Mutational analysis of a nanobody designed against a DUF721 domain-containing protein

The target is a DUF721 domain-containing protein from Saprospiraceae, with the sequence: MQGDNNRPLKEWLQVFAQSPQLRAKLYQTRIEKMWVELMGPVISGYTQRIKLDGHVLLLFIESSSLKSELTIMKENIRTLVNERLGEDFVTEVRVL

The starting nanobody, numbered sequentially rather than by an antibody scheme, is: EVQLVESGGGLVQAGGSLRLSCVASGIDDGMRLMAWYRQPPGNERDWVATIVGDLPEYADSVKGRFTVSRDNAKNTLYLQMNSLEPEDTATYYCWDFMNLIWGQGTLVTVSS

Predicted structure:
């Protein structure tokens, strides 16, 4: 058998790297999990939705005070998220 | 470099009180988005409280007994723990959401 057991994994990684839609969905899921783990259940409860639209991270926040604090810290959030993703993928954070 | 150092833990009898401190260095954002977590012996880390600006939120298990506050002049986050119970025994950690850093923890032991 001529198969390298790591070859299908490498090919799948290349497909993910070449498919922006799949990468965005994968990264969105990772960001959603990170947000819940880091913010705890109460702060996560104020987060109505997290959406990664291309390279723009949208945070839909139901609390006006939380929205205000996160808006001030948008660049810190961008840096935080990109560190957890392992690359500088998110270029902008919007708090809505 | 951002560092968080907890202190104020110790041995206390049930019904007693302790105040924990979390002193931050290298932070210039005013500790606006911070949390307290605790890890009971042999268990995973549990959320205790979060402060968003001046608005605290608490886990149901500590609501009414614990109070989070902040002194920006001292770069210090506090956790006032009243009416302590043996199940409050844990190592308590502060967490900075914006810098992604934990403190090293302070042990609280509540004896009956």
């Amino acid at each position: 058998m001529q198969g390298d057991n790591n070859r299908p994994l490498k090919e799948w990684l290349q497909v993910f790297a070449q498919s922006p839609q799949l990468r965005a969905k994968l990264y969105q899921t990772r960001i959603e999990k990170m947000w819940v783990e880091l913010m705890g259940p109460v702060i996560s409860g104020y987060t109505q939705r997290i959406k990664l639209d291309g390279h723009v991270l949208l945070l839909f926040i139901e609390s006006s005070s939380l929205k205000s604090e996160l808006t001030i810290m948008k660049e810190n959030i961008r840096t935080l998220v990109n560190e957890r993703l392992g690359e500088d993928f998110v270029t902008e954070v919007r708090v809505l | 470099e951002v560092q968080l150092v907890e202190s104020g833990g110790g041995l206390v009898q049930a019904g007693g009180s302790l105040r924990l401190s979390c002193v931050a260095s290298g932070i210039d954002d005013g500790m606006r988005l911070m949390a307290w977590y605790r890890q009971p012996p042999g268990n995973e880390r549990d959320w205790v409280a979060t402060i968003v600006g001046d608005l605290p939120e608490y886990a149901d298990s500590v609501k009414g007994r614990f109070t989070v506050s902040r002194d920006n002049a001292k770069n210090t986050l506090y956790l006032q723990m009243n009416s302590l119970e043996p199940e409050d025994t844990a190592t308590y950690y502060c967490w900075d959401f914006m810098n992604l850093i934990w403190g090293q923890g302070t042990l609280v032991t509540v004896s009956s």

None of these binders has been made or assayed; all structures and effects on binding are predictions.

The first design, Val52→Ala + Phe97→Leu, has much poorer predicted binding than the starting nanobody. Originally, Val52 in CDR2 rests against target Leu66, and Phe97 in CDR3 against target Leu38 and Met39. Both mutations remove nonpolar bulk, which may loosen the fit, but the variant cannot be placed reliably on the target and neither can be blamed alone. The starting nanobody remains the working design.

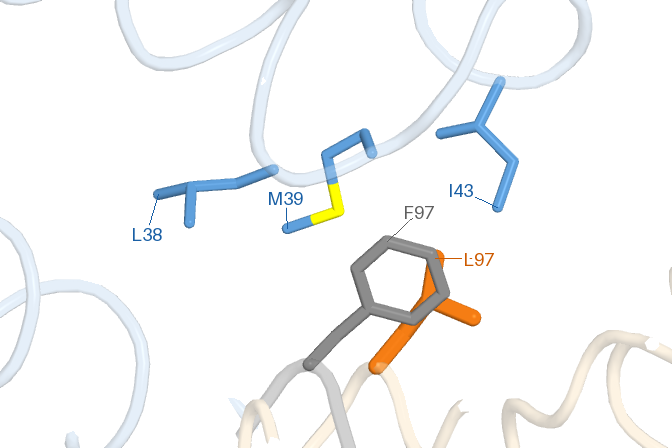
Phe97→Leu beside target Leu38, Met39 and Ile43, with the old side chain in gray, the new one in orange and target residues in blue. In every panel, a dashed line is a polar contact in that particular model; the text goes by what most predictions agree on, which may be fewer bonds.

Adding Tyr58→Asp + Met98→Tyr + Leu100→Asp should make binding weaker. Binder Tyr58 has no consistent partner, whereas in CDR3 Met98 lies against target Met73, Asn76 and Ile77, and Leu100 against target Leu38 and Leu80. The new contacts are uncertain, though a rigid ring and a carboxylate could both be awkward on this largely nonpolar helical surface.

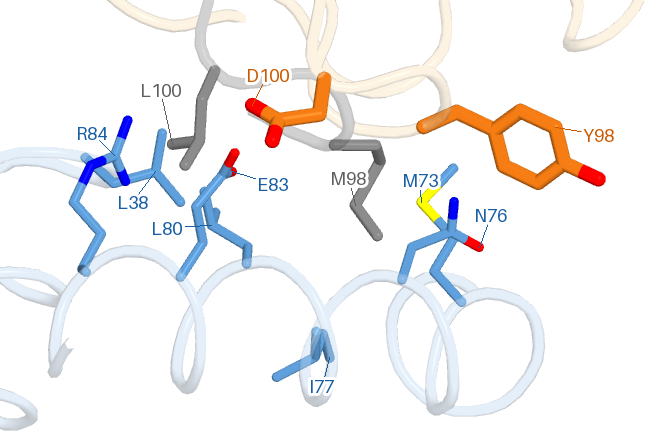
Met98→Tyr + Leu100→Asp near target Leu38, Met73, Asn76, Ile77 and Leu80.

Here Arg32→Gly + Phe97→Leu + Leu100→Met is examined. Modelled binding is greatly diminished, and no clear binding mode emerges. Arg32 in CDR1 forms a salt bridge with target Glu69, which glycine cannot supply. That loss is a plausible cause, although the CDR3 side chains covering target Leu38 change at the same time.

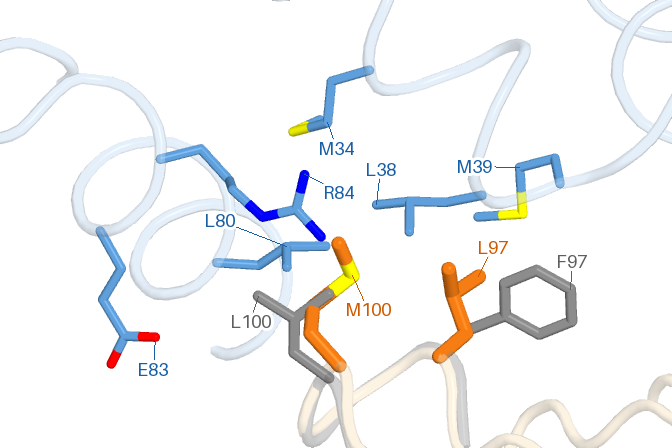
Phe97→Leu + Leu100→Met, superimposed on the working design's pose, near target Leu38, Met39 and Leu80.

For Leu55→Gln + Leu100→Asp, the prediction is much poorer binding. Leu55 in CDR2 only grazes target Ser65, while binder Leu100 meets target Leu38 and Leu80. Burying an aspartate among leucines would mean stripping water from its charge, but without a dependable model of the complex this cost cannot be separated from the glutamine's effect.

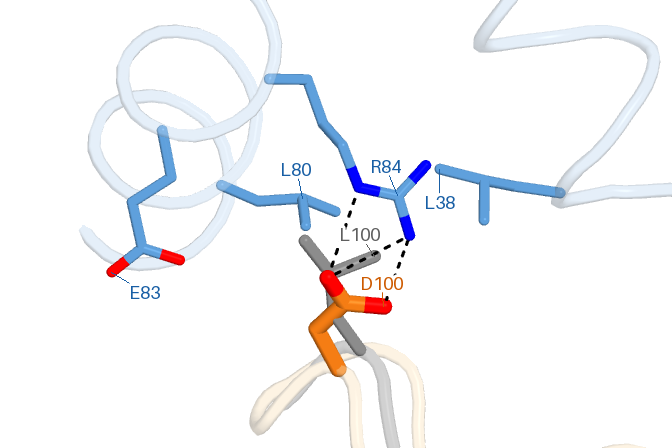
Leu100→Asp with target Leu38, Leu80, Glu83 and Arg84.

Introducing Thr50→Ile + Gly53→Asp into CDR2 should weaken binding greatly. Thr50 has no persistent contact with the target, and Gly53 merely brushes target Glu69, so the old contacts explain little and the new ones are unresolved. One possibility is repulsion between the added aspartate and that glutamate.

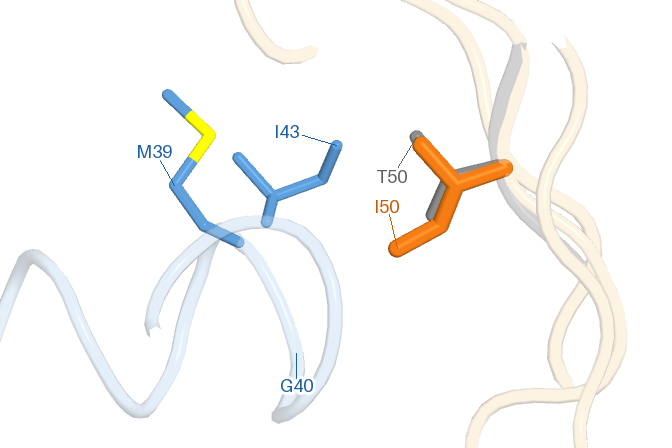
Thr50→Ile, overlaid on the working design's pose, with target Met39, Gly40 and Ile43.

With Gly53→Lys + Trp95→Val, predicted binding is sharply diminished. Trp95 in CDR3 hydrogen-bonds to the backbone of target Leu38, and valine has neither the reach nor the ring NH of tryptophan. A lysine near target Glu69 might seem attractive, but any benefit is hidden in this pair, which yields no well-defined complex.

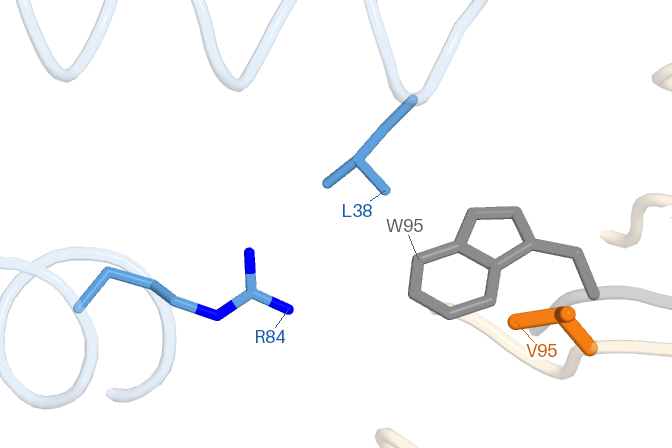
Trp95→Val with target Leu38 and Arg84.

The net result of Phe97→Tyr + Leu100→Ile is poorer predicted binding. The original CDR3 residues together cover target Leu38, Met39 and Leu80. Tyrosine adds a hydroxyl that needs a partner, and isoleucine moves a branch next to the backbone. Either might disturb the fit, though the resulting geometry is uncertain.

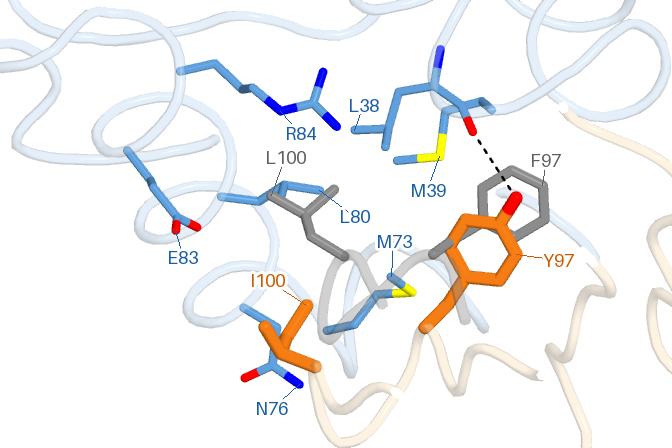
Phe97→Tyr + Leu100→Ile near target Leu38, Met39, Met73 and Leu80.

Adding Arg32→Glu + Glu57→Thr + Leu100→Trp should make binding far weaker. The charge reversal turns the binder's salt bridge with target Glu69 into a likely repulsion. Glu57 in CDR2 lies against target Val42 and Tyr46, hydrogen-bonding to the latter, and threonine may fall short of it. Tryptophan also adds bulk near target Leu38 and Leu80. No trustworthy arrangement is found that would distinguish these effects.

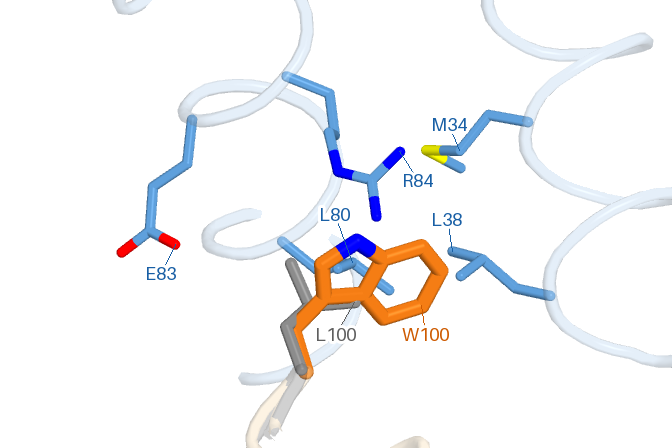
Leu100→Trp, superimposed on the working design's pose, near target Met34, Leu38 and Leu80.

Next, Glu57→Asp + Met98→Ile + Leu100→Phe is examined. Computed binding is diminished, and the binder's placement becomes doubtful. Aspartate keeps the charge but shortens the reach toward target Tyr46. Both CDR3 replacements remain hydrophobic, so any penalty they incur around target Met73, Ile77 and Leu80 probably comes from shape.

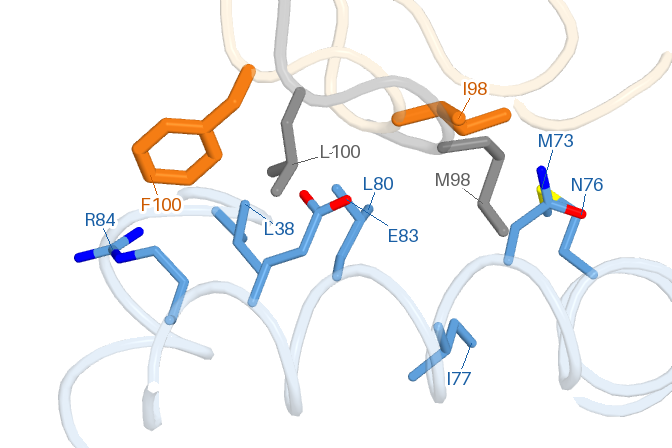
Met98→Ile + Leu100→Phe near target Leu38, Met73, Asn76, Ile77 and Leu80.

For Glu57→Asp + Leu100→Met, the expected result is poorer binding. The shorter acid again puts the hydrogen bond to target Tyr46 at risk, while a more flexible chain replaces the leucine beside target Leu38 and Leu80. Aspartate is common to this design and the previous one, but neither isolates it or reveals its contacts.

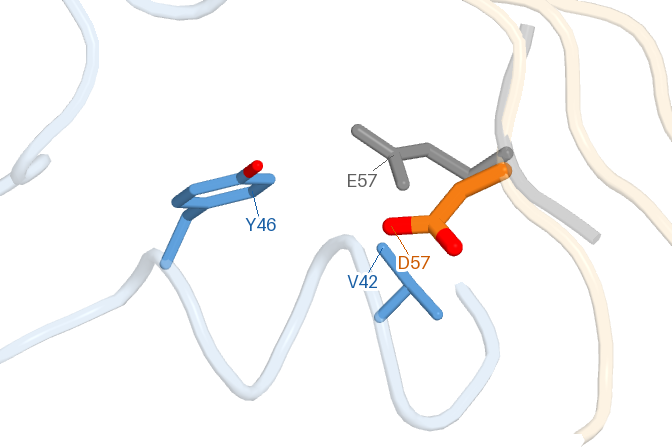
Glu57→Asp with target Val42 and Tyr46.

Introducing Arg32→Lys + Leu100→Phe should weaken binding substantially. Lysine retains the positive charge facing target Glu69, but lacks the flat guanidinium group that pairs so well with a carboxylate. Phenylalanine brings a larger, stiffer side chain toward target Leu38 and Leu80. The modelled complex is too uncertain to show which matters more.

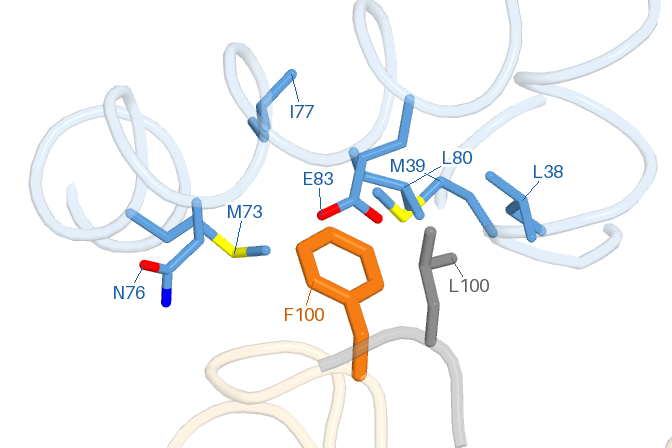
Leu100→Phe near target Leu38, Met39, Met73 and Leu80.

With Val52→Ile + Gly53→Asp + Leu55→Asn, modelled binding is greatly reduced, with no settled orientation on the target. These CDR2 positions originally meet target Leu66 and lightly touch target Glu69 and Ser65, respectively. As before, an aspartate near the glutamate may be repelled, and isoleucine may fit poorly in the space that valine occupies.

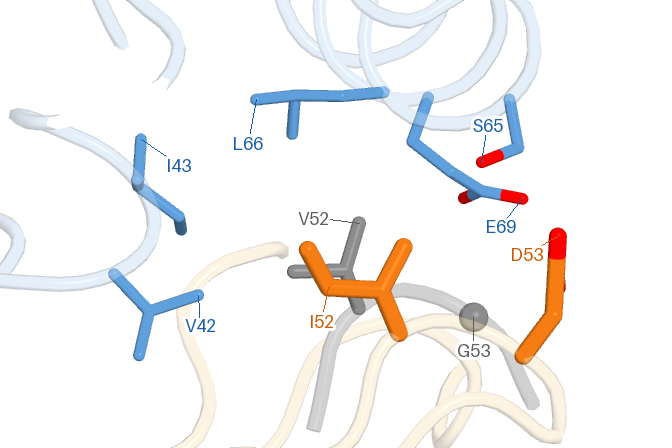
Val52→Ile + Gly53→Asp near target Ser65, Leu66 and Glu69.

The net effect of Asp29→Ala + Leu33→Ile is poorer predicted binding. Both CDR1 residues make only glancing contact, Asp29 with target Met73 and Leu33 with target Leu66, Leu70 and Met73. These contacts do not explain the decline, and the variant's own cannot be assigned.

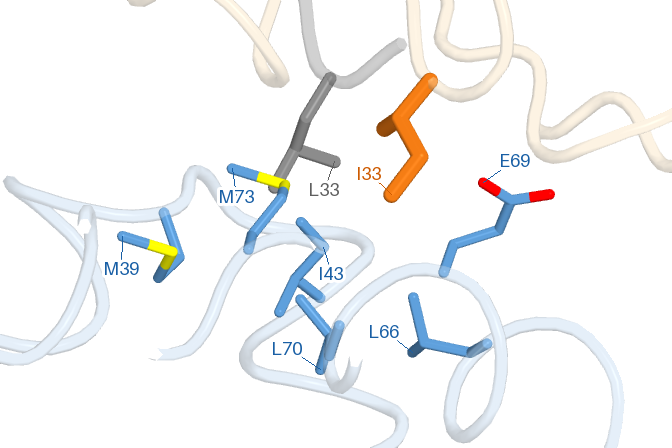
Leu33→Ile near target Met39, Leu66, Leu70 and Met73.

Adding Val52→Met + Met98→Asp should make binding much weaker. Methionine lengthens the side chain facing target Leu66, while aspartate puts a charge where the binder lay against target Met73, Asn76 and Ile77. Crowding at the first site and lost hydrophobic contact at the second are reasonable inferences, although no reliable structure supports them.

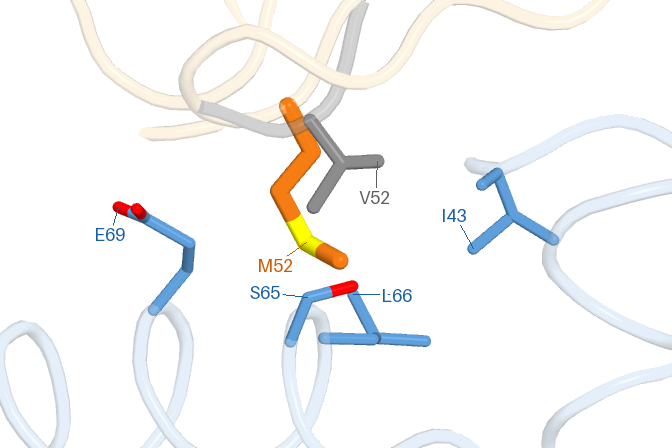
Val52→Met, overlaid on the working design's pose, with target Ile43, Ser65, Leu66 and Glu69.

Here Asp29→Asn + Arg32→Lys + Leu100→Ile is examined. Predicted binding is diminished. Each mutation is conservative, yet together they alter a marginal contact with target Met73, the salt bridge to target Glu69 and the packing against target Leu38 and Leu80. What replaces these interactions is unclear. The starting nanobody is still the working design.

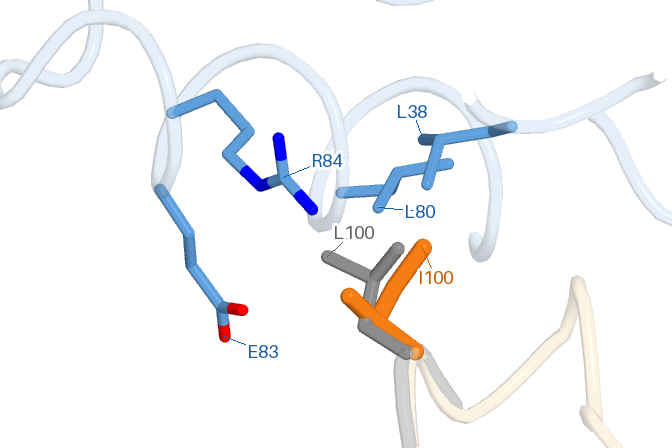
Leu100→Ile, superimposed on the working design's pose, with target Leu38, Leu80, Glu83 and Arg84.

For Gly53→Ala + Glu57→Ser + Leu100→Ser, the prediction is greatly improved binding, and the nanobody shifts on the target. Where glycine only brushed target Glu69, Ala53 sits against target Ser65, Leu66 and Glu69. Ser57 gives up the glutamate's hydrogen bond to target Tyr46, bonding instead to the backbone of target Met39 and Val42 and nestling against target Gly40 and Ile43. A small polar residue probably suits this turn between helices because it can approach the main chain closely. Ser100 makes no lasting contact, so the leucine's packing is dispensable in this arrangement.

The shift also affects unchanged binder residues. Leu33 now meets target Leu38 and Met39, and Arg32 moves its packing from target Glu69 to Ile72 while keeping the salt bridge. Trp47 in the framework loses target Val42, and Phe97 loses target Met39. The gain cannot be credited to any one mutation, and all three pass into the new working design.

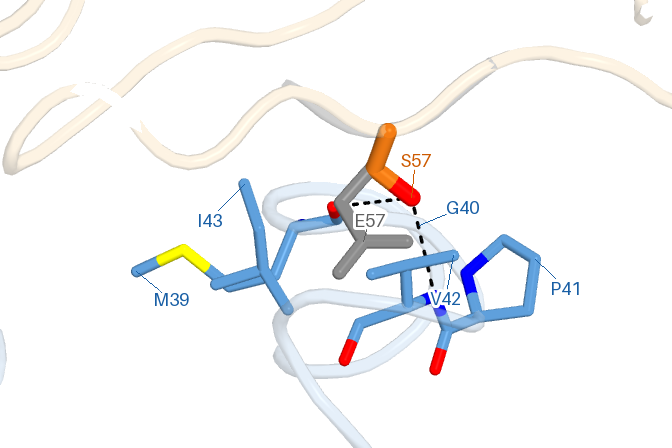
Glu57→Ser, with the old binder overlaid on the new pose, beside target Met39, Gly40, Pro41, Val42 and Ile43.

Adding Pro56→Thr + Phe97→Leu to this working design should make binding tighter. In the shifted complex, binder Phe97 contacts target Leu38, Met73, Asn76, Ile77 and Leu80, of which leucine keeps Met73 and Leu80. Thr56 in CDR2, like the proline, only skims target Val42 and Ile43. The gains appear nearby: binder Val52 reaches target Glu69, Asp54 hydrogen-bonds to target Ser65, and Ser57 adds a bond to the backbone of target Ile43. In exchange, binder Leu33, Ala53 and Met98 lose their packing with target Leu38, Leu66 and Met73, respectively.

Removing proline may let CDR2 relax, or the smaller leucine may let the whole binder settle. Phe97→Leu also occurred in two designs predicted to bind far more weakly, so its value may depend on the pose and the accompanying mutations. Both mutations are carried forward.

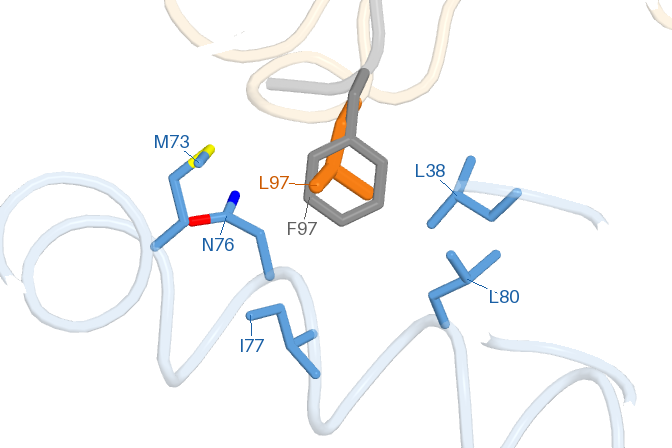
Phe97→Leu with target Leu38, Met73, Asn76, Ile77 and Leu80.

With Val52→Tyr + Trp95→Thr, computed binding is greatly diminished. In the working design, Val52 sits among target Ile43, Leu66 and Glu69, and Trp95 covers target Leu38 and Leu80. Tyrosine is probably too large for the first site and threonine too small for the second, though no convincing complex is obtained to separate them. Neither mutation is kept.

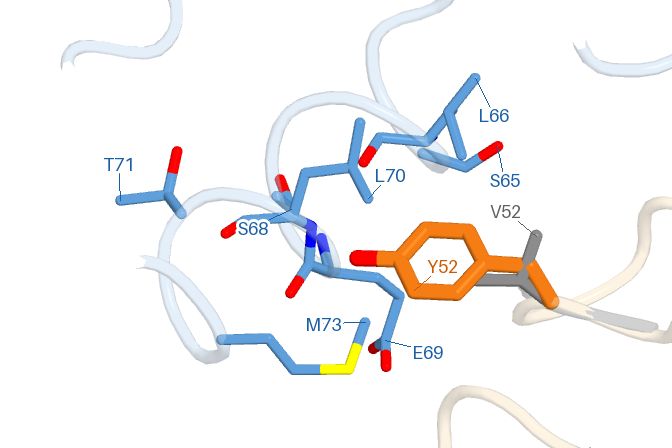
Val52→Tyr, overlaid on the working design's pose, near target Ser65, Leu66, Glu69 and Leu70.

The best design overall carries Gly53→Ala + Pro56→Thr + Glu57→Ser + Phe97→Leu + Leu100→Ser. It is predicted to bind far better than the starting nanobody, through an interface that is modelled with confidence.

Its sequence is: EVQLVESGGGLVQAGGSLRLSCVASGIDDGMRLMAWYRQPPGNERDWVATIVADLTSYADSVKGRFTVSRDNAKNTLYLQMNSLEPEDTATYYCWDLMNSIWGQGTLVTVSS

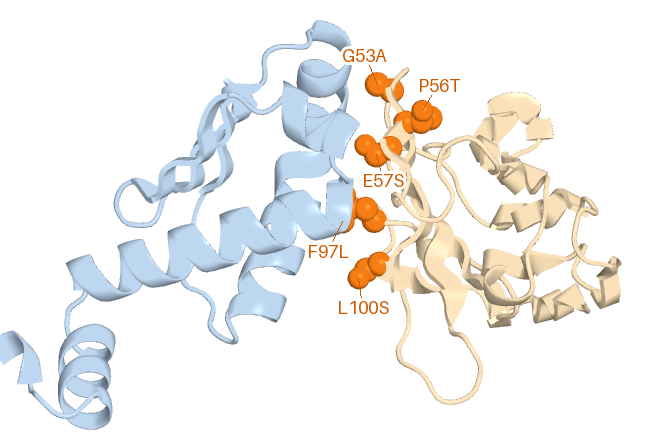
The whole final complex, with the target in pale blue, the binder in pale orange and the side chains that differ from the start as orange spheres.

Against this target, the predictions favor a binder that covers the nonpolar faces of the helices and anchors itself with well-placed polar groups. CDR2 carries much of the interface. It is best served by a small hydrogen-bonding residue at position 57, where serine engages the backbone of target Met39, Val42 and Ile43, and by compact nonpolar residues at 52 and 53, against the target helix bearing Ser65, Leu66 and Glu69. Around them, binder Thr50 bonds to the backbone of target Leu38, Asp54 bonds to target Ser65, and Leu55 lies against target Ile43, Tyr46 and Leu66.

Elsewhere, the models favor arginine at binder position 32, paired with target Glu69 and resting on target Ile72 and Met73. Hydrophobic binder residues supply the remaining cover: Leu33 on target Met39 and Met73, Trp47 on target Gly40 and Pro41, Trp95 on target Leu38 and Leu80, and Leu97 on target Met73 and Leu80. Binder Met98 bonds to target Asn76 through its own backbone, and position 100 need not be hydrophobic.

The predictions disfavor designs that replace binder Arg32, Val52 or Met98, shrink Trp95, or place a charge at position 53 or an aspartate at 100. Because every design combines mutations, these cautions describe combinations and are not established effects of single residues.